The target, a DNA-binding MarR family transcriptional regulator from Actinomycetes: MTSSHRRGPRTADVSSAVESAAEVLTALWDRTQQTSRTRVSPSQMQALAIVERHGQINLNGLAAELDAIPSSASRLCDRLQAAGLLTRAASVHNRREVMLALTRDGRALLAEIGRNRHQALARILADMSPDGREALLTGLSEFNDAVRSAGADEPWEQHA

The starting 63-residue minibinder: SAKVRRQASRVIRFFRQNGQEELAEKLISLVENGISAEDMQKIFDLYITDEPEALAELVRRLA

Predicted complex (target, then binder):
Amino acid sequence: MTSSHRRGPRTADVSSAVESAAEVLTALWDRTQQTSRTRVSPSQMQALAIVERHGQINLNGLAAELDAIPSSASRLCDRLQAAGLLTRAASVHNRREVMLALTRDGRALLAEIGRNRHQALARILADMSPDGREALLTGLSEFNDAVRSAGADEPWEQHA
Amino acid sequence: SAKVRRQASRVIRFFRQNGQEELAEKLISLVENGISAEDMQKIFDLYITDEPEALAELVRRLA
């Protein structure tokens, strides 16, 4: 039987560190979003990000990704459309299907927020040692691989 | 459930971003005490439609 002192940190200790880092990143994202000239609510930001990831998505798909009922998602989309960030258009593949897509302004807003986040993160990373940045990159890569392996395709939520 | 926990996490973060720590703690307690999926959905839909005053009132009422 081997001691945890000889084999590196325990998963409980690493889990605590990851949780703390997630809180720090959340605060950083909040601060960078507050400096944007175009203000959007957190739910609006979530919707824009989902639409960007899909390129196009119908209302029911967006509602499902938001965990919202369709009528609430529709009202959110109405506000985004009124702000010029989102548009509704007929699907290229099915003219009867209405798809949600970002406008040029919606894409520009997400790009601005992304640049601000990248700049803020770069300042923090610049204060780390090169070895620290390399270790972080390695750890994040392994973490992401583990997440994909652990259950991206598992229907475990159906048993909850 | 997983959906209830995802919904709650987003609303709790929203409260904290707005300096509303007491509301965040009330919602945490509601989840720990087994808030119904129906009640959590009502809370979450107010968050989605950007109704922060109604959202706060509902959380206080359920607490």

The binder's first helix lies along target residues T26, D30, P42, Q46 and D67. Its third helix covers the target's L66 to L76 stretch, and the following loop reaches target S41, S43 and R79. Every structure here, and every gain, loss or tie, is computed rather than measured. Each design is compared with the parent, the best design so far.

## Design 1: D45H

Binder D45 rests against target I69 and S72. Bottom line on D45H: poorer predicted binding. Histidine hydrogen-bonds to S72 but leaves I69, and binder Q7, Q41 and Y47 each lose a contact. The bulkier ring may shift the binder's seating.

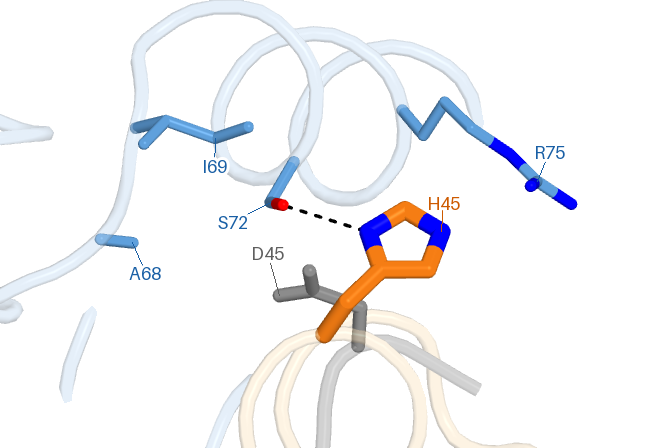
D45H beside target I69 and S72, with the old side chain gray, the new one orange and target residues blue. Here and below, any dashes link polar atoms that lie close in one sampled model; the description keeps to bonds found in a majority of the models.

## Design 2: Q17M

Binder Q17 touches and hydrogen-bonds to target D30. I'd call Q17M neutral for predicted binding. Methionine keeps the contact without the hydrogen bond, which suggests that bond contributes little.

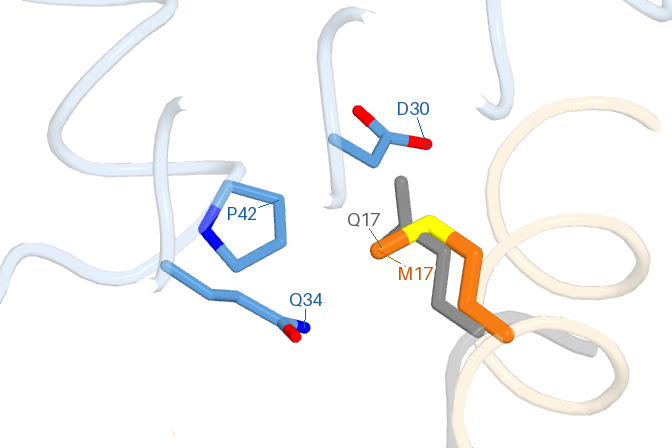
Q17M near target D30, Q34 and P42.

## Design 3: R10G, F14V, F44E

Binder R10 contacts target Q46 and the L66 backbone, F14 meets P42, and F44 covers L66, D67 and A68. Swapping in these three is expected to leave a much weaker binder. No reliable pose emerges. Lost bulk, glycine in a helix and an acid beside target D67 are all plausible causes.

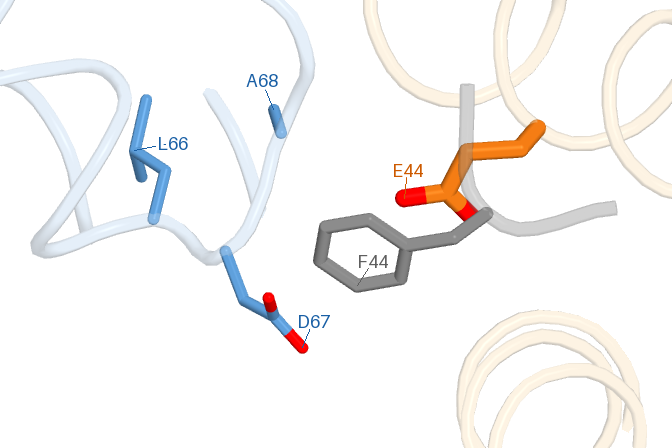
F44E beside target L66, D67 and A68.

## Design 4: K3R

Binder K3 leans against target D67. Bottom line on K3R: predicted binding unaffected. Arginine adds a salt bridge and a hydrogen bond to the D67 backbone, but such bonds near a helix end may gain little over bonds to water.

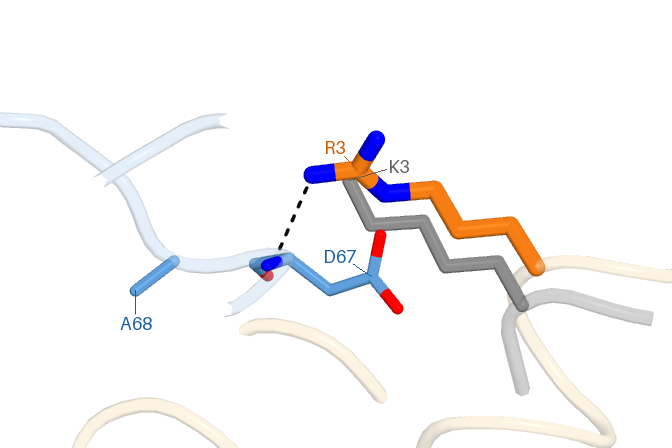
K3R near target D67 and A68.

## Design 5: R10L

Binder R10 lies against target Q46 and hydrogen-bonds to the L66 backbone. I'd call R10L a tie in modelled binding. Leucine only grazes Q46, so the arginine's contacts appear dispensable.

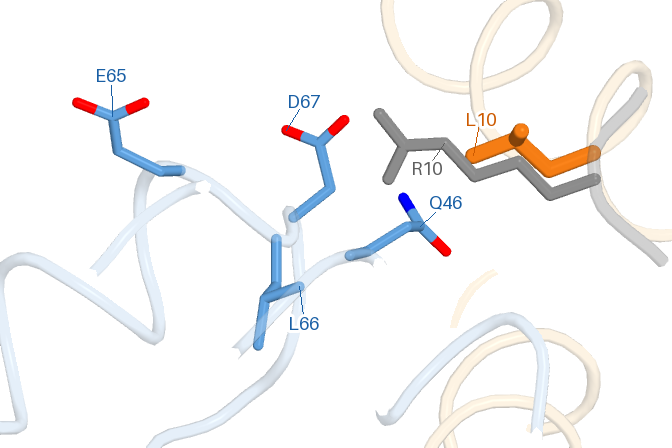
R10L near target Q46 and L66.

## Design 6: K3D, R6E, R13I

Binder K3 touches target D67, R6 forms a salt bridge with it, and R13 meets T26. Swapping in this set gives a weaker predicted binder. None of the new residues holds a steady contact, although binder Q7 gains a hydrogen bond to D67. Acids near D67 probably repel it, but R13I may share the blame.

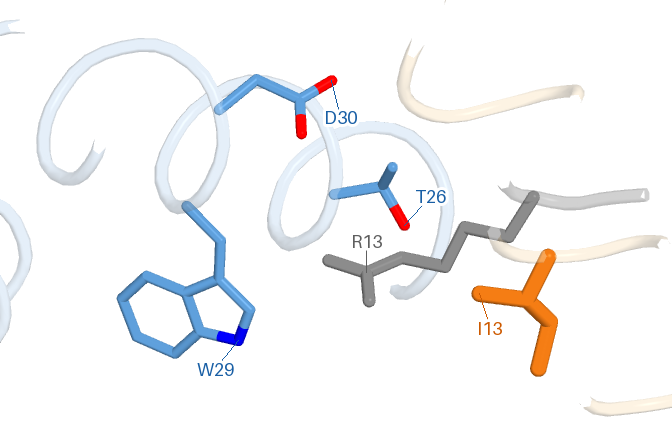
R13I near target T26, W29 and D30.

## Design 7: R6Y, I48L, D50K

Binder R6 pairs with target D67. I48 nestles among L66, A68, S72 and L76, while D50 bonds to S41, S43 and R79. Bottom line on this trio: far poorer predicted binding. The binder's placement becomes uncertain. Lysine facing target R79 is one suspect, alongside the lost D67 pairing and the altered branching at 48.

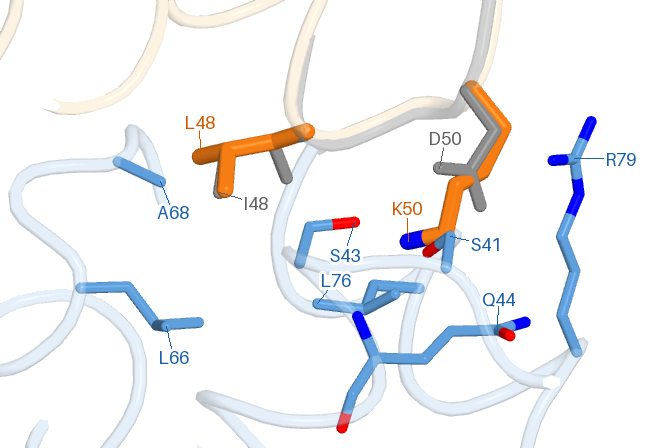
I48L and D50K overlaid on the parent's pose, near target S43, L66, L76 and R79.

## Design 8: F14L, Q17R, D50A

Binder F14 meets target P42, Q17 bonds to D30, and D50 engages S41, S43 and R79. I'd call this combination neutral for predicted binding. L14 still reaches P42 and R17 forms a salt bridge with D30, while A50 hardly reaches its neighbours. Binder D45 and Y47 gain hydrogen bonds, and Q7 and F44 each lose a contact. Gains and losses may cancel.

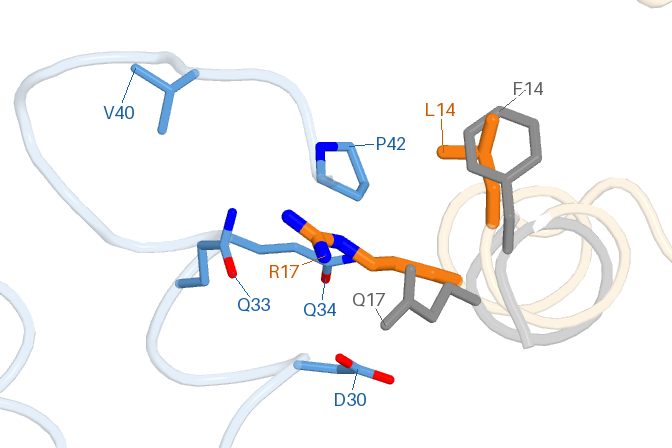
Q17R and F14L near target D30 and P42.

## Design 9: R10F, Q41R, I48A

Binder R10 contacts target Q46 and L66, Q41 holds the D67 backbone and I69, and I48 sits between L66 and L76. Swapping in these replacements should, by the prediction, leave a far weaker binder. No dependable pose is found. Alanine would vacate a largely nonpolar pocket, though its effect is not isolated.

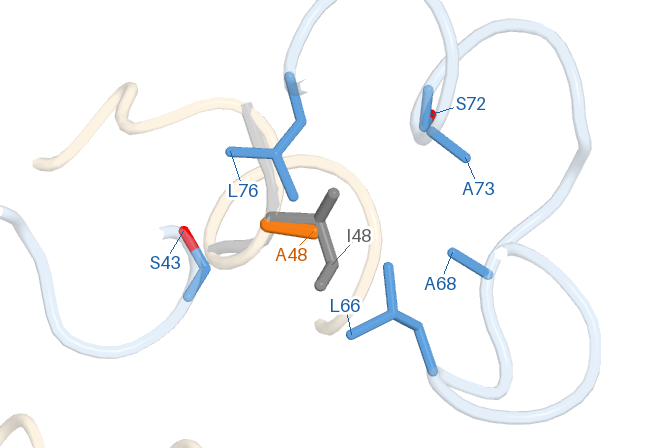
I48A overlaid on the parent's pose, among target L66, A68, S72 and L76.

## Design 10: D50E

Binder D50 hydrogen-bonds to target S41 and S43 and forms a salt bridge with R79. Bottom line on D50E: improved predicted binding, making this the new parent. Glutamate keeps the bridge, bonds to S41 and Q44, and lies against all three residues. Its extra methylene probably allows a snugger fit.

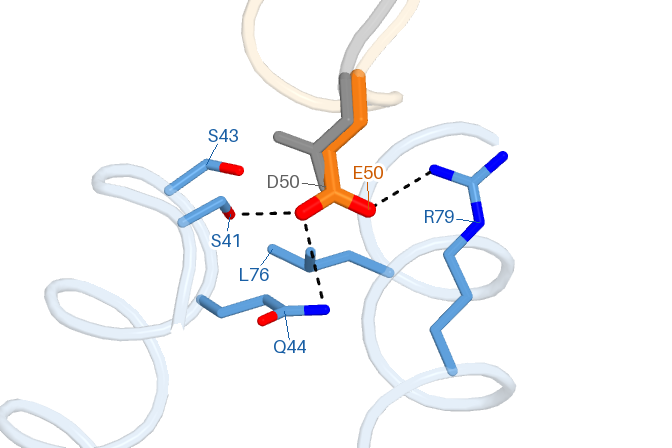
D50E among target S41, Q44 and R79.

## Design 11: E50R

Binder E50 engages target S41, Q44 and R79. I'd call E50R a heavy loser for predicted binding. The model can no longer place the binder with confidence. Charge reversal likely turns attraction to R79 into repulsion, which also fits design 7.

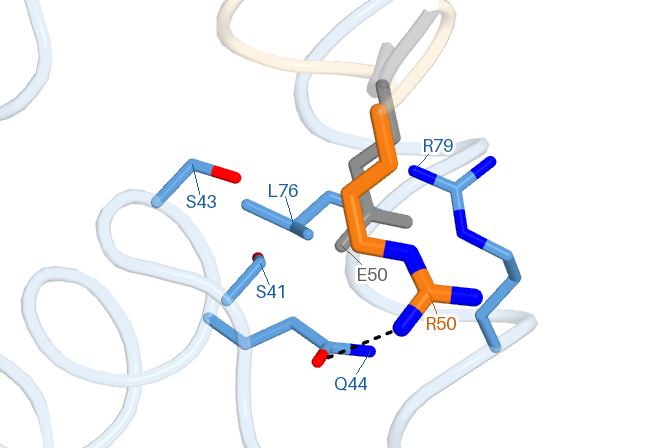
E50R near target S41, Q44 and R79.

## Design 12: K3R

Binder K3 still touches target D67, now in the parent carrying E50. Swapping in K3R leaves an equally good predicted binder. The same salt bridge and backbone hydrogen bond appear, perhaps adding little because binder R6 already pairs with D67.

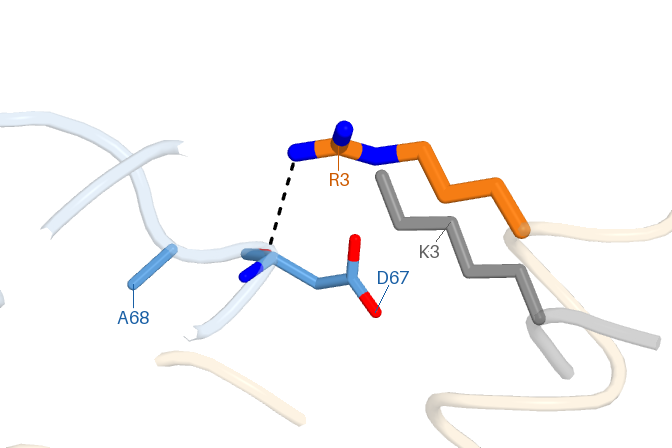
K3R beside target D67 and A68.

## Design 13: T49I

Binder T49 contacts target S72 and R75, and its backbone hydrogen-bonds to R79. Bottom line on T49I: better computed binding, so I49 joins the parent. The contacts are unchanged and do not explain the gain. Isoleucine may cover the nonpolar stem of R75 more fully, or suit the helix better.

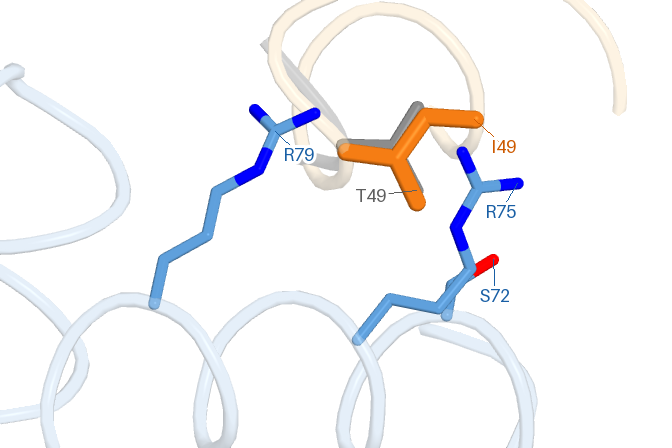
T49I beside target S72, R75 and R79.

## Design 14: Q17E

Binder Q17 hydrogen-bonds to target D30. I'd call Q17E neutral for expected binding. Glutamate stays against D30 despite the like charge, suggesting a forgiving position, perhaps open to water.

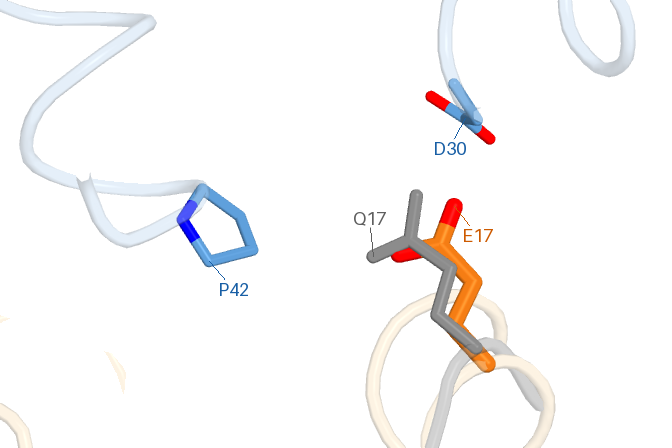
Q17E near target D30 and P42.

## Design 15: R6S, R13L, Q41R

In this parent, binder R6 pairs with target D67, R13 touches T26 and pairs with D30, and Q41 holds the D67 backbone and I69. Swapping in these three leaves a much weaker predicted binder. S6 has no steady contact, L13 only brushes D30, and R41 scarcely reaches I69. Binder Q7, D45 and I48 also lose contacts. Removing both salt bridges and a backbone bond together probably loosens both helices' grip.

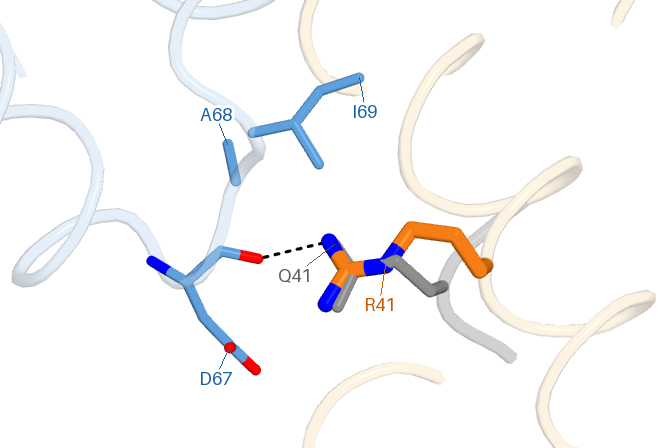
Q41R near target D67, A68 and I69.

## Design 16: Q41N, F44I, D45Q

Binder Q41, F44 and D45 line the target's L66 to I69 segment, with D45 now hydrogen-bonding to the I69 backbone and S72. Bottom line on this set: much poorer predicted binding. No trustworthy pose results. Changing three neighbouring side chains may spoil the fit to this backbone, but none can be singled out.

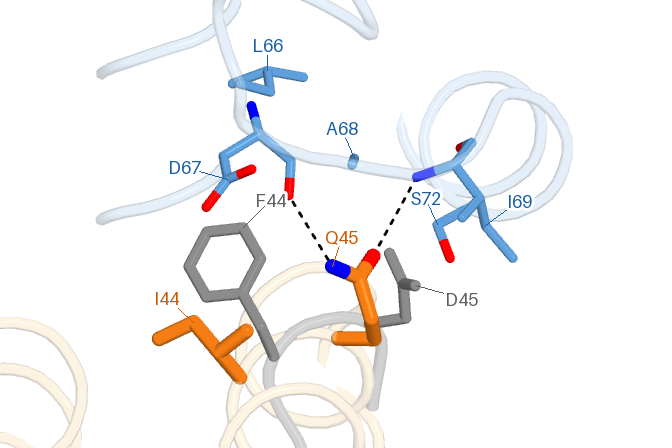
D45Q and F44I along target L66 to I69 and S72.

## Design 17: R10I, F44R, I48M

Binder R10 touches target Q46, F44 covers L66 to A68, and I48 occupies the pocket by L76. I'd call this group a major loser for predicted binding. The docking is again uncertain. Since position 10 tolerates leucine, the long, flexible residues at 44 and 48 seem likelier causes.

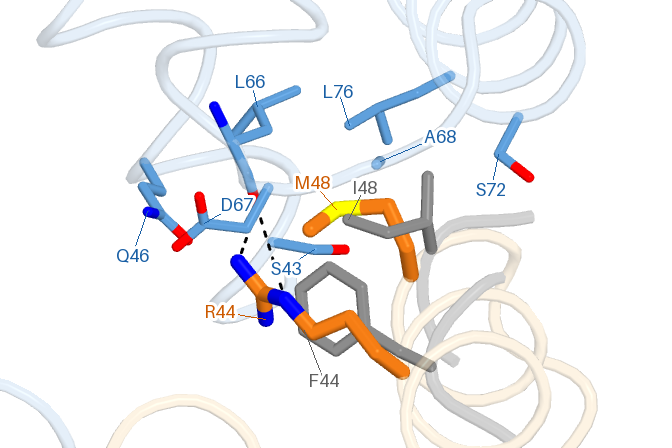
I48M and F44R near target L66, D67, A68 and L76.

## Design 18: S9A, Q17M, F44N

Binder S9 has no steady target contact, Q17 bonds to target D30, and F44 covers L66 to A68. Swapping in these three gives a stronger predicted binder, which becomes the parent. N44 hydrogen-bonds to the L66 and D67 backbones, M17 touches D30 and P42, and A9 stays clear of the target. Binder Y47 gains contacts with S43 and Q46, and E50 with L76.

Q17M alone was neutral in an earlier parent, so asparagine's backbone bonds are an attractive explanation. Alanine may also steady the first helix, and the credit cannot be divided.

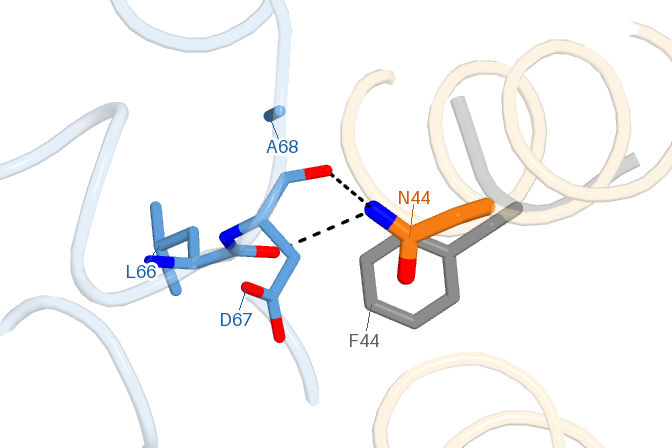
F44N beside target L66, D67 and A68.

## Design 19: E50D

Binder E50 contacts target S41, Q44, L76 and R79. Bottom line on E50D: predicted binding essentially unchanged, so the parent keeps E50. Aspartate retains the R79 salt bridge and touches S41, while binder Y47 gains a backbone bond to S43. That may offset the lost contacts, and glutamate's earlier advantage seems to depend on context.

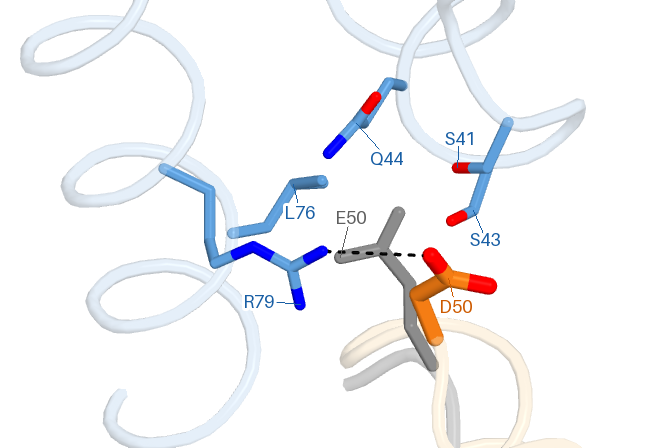
E50D near target S41, Q44 and R79.

## What the target wants

Design 18 is the overall best, carrying S9A, Q17M, F44N, T49I and D50E. It has a confidently modelled interface and is predicted to bind far better than the start.

Its sequence: SAKVRRQAARVIRFFRMNGQEELAEKLISLVENGISAEDMQKINDLYIIEEPEALAELVRRLA

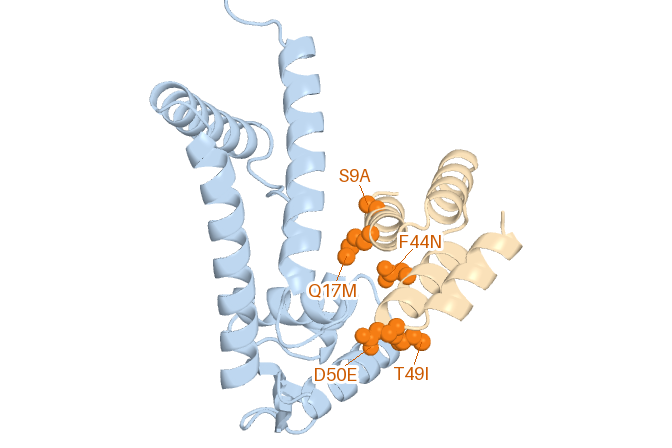
The final complex, with the target pale blue, the binder pale orange and side chains that differ from the start as orange spheres.

The predictions favor an interface built around the binder's third helix and following loop. At binder position 50, they favor an acid facing target R79 and disfavor a positive charge. At 49, isoleucine outperforms threonine against target S72 and R75. Binder I48 looks worth keeping in its nonpolar pocket, although it was only ever replaced alongside other residues.

Along the target's L66 to I69 backbone, the favored arrangement is a row of hydrogen-bonding side chains: binder Q41, N44 and D45. Histidine at 45 is disfavored. Binder Y47 adds ring contact and hydrogen bonds around target P42, S43 and Q46.

On the binder's first helix, the predictions favor keeping R6 and R13 opposite target D67 and D30, and avoiding acids at 3 and 6, though this evidence comes from combined replacements. Position 14 supplies nonpolar contact with target P42. There is more freedom at 10, which accepts leucine, and at 17, which accepts nonpolar or charged side chains. An added salt bridge alone, as with K3R, brings no predicted gain.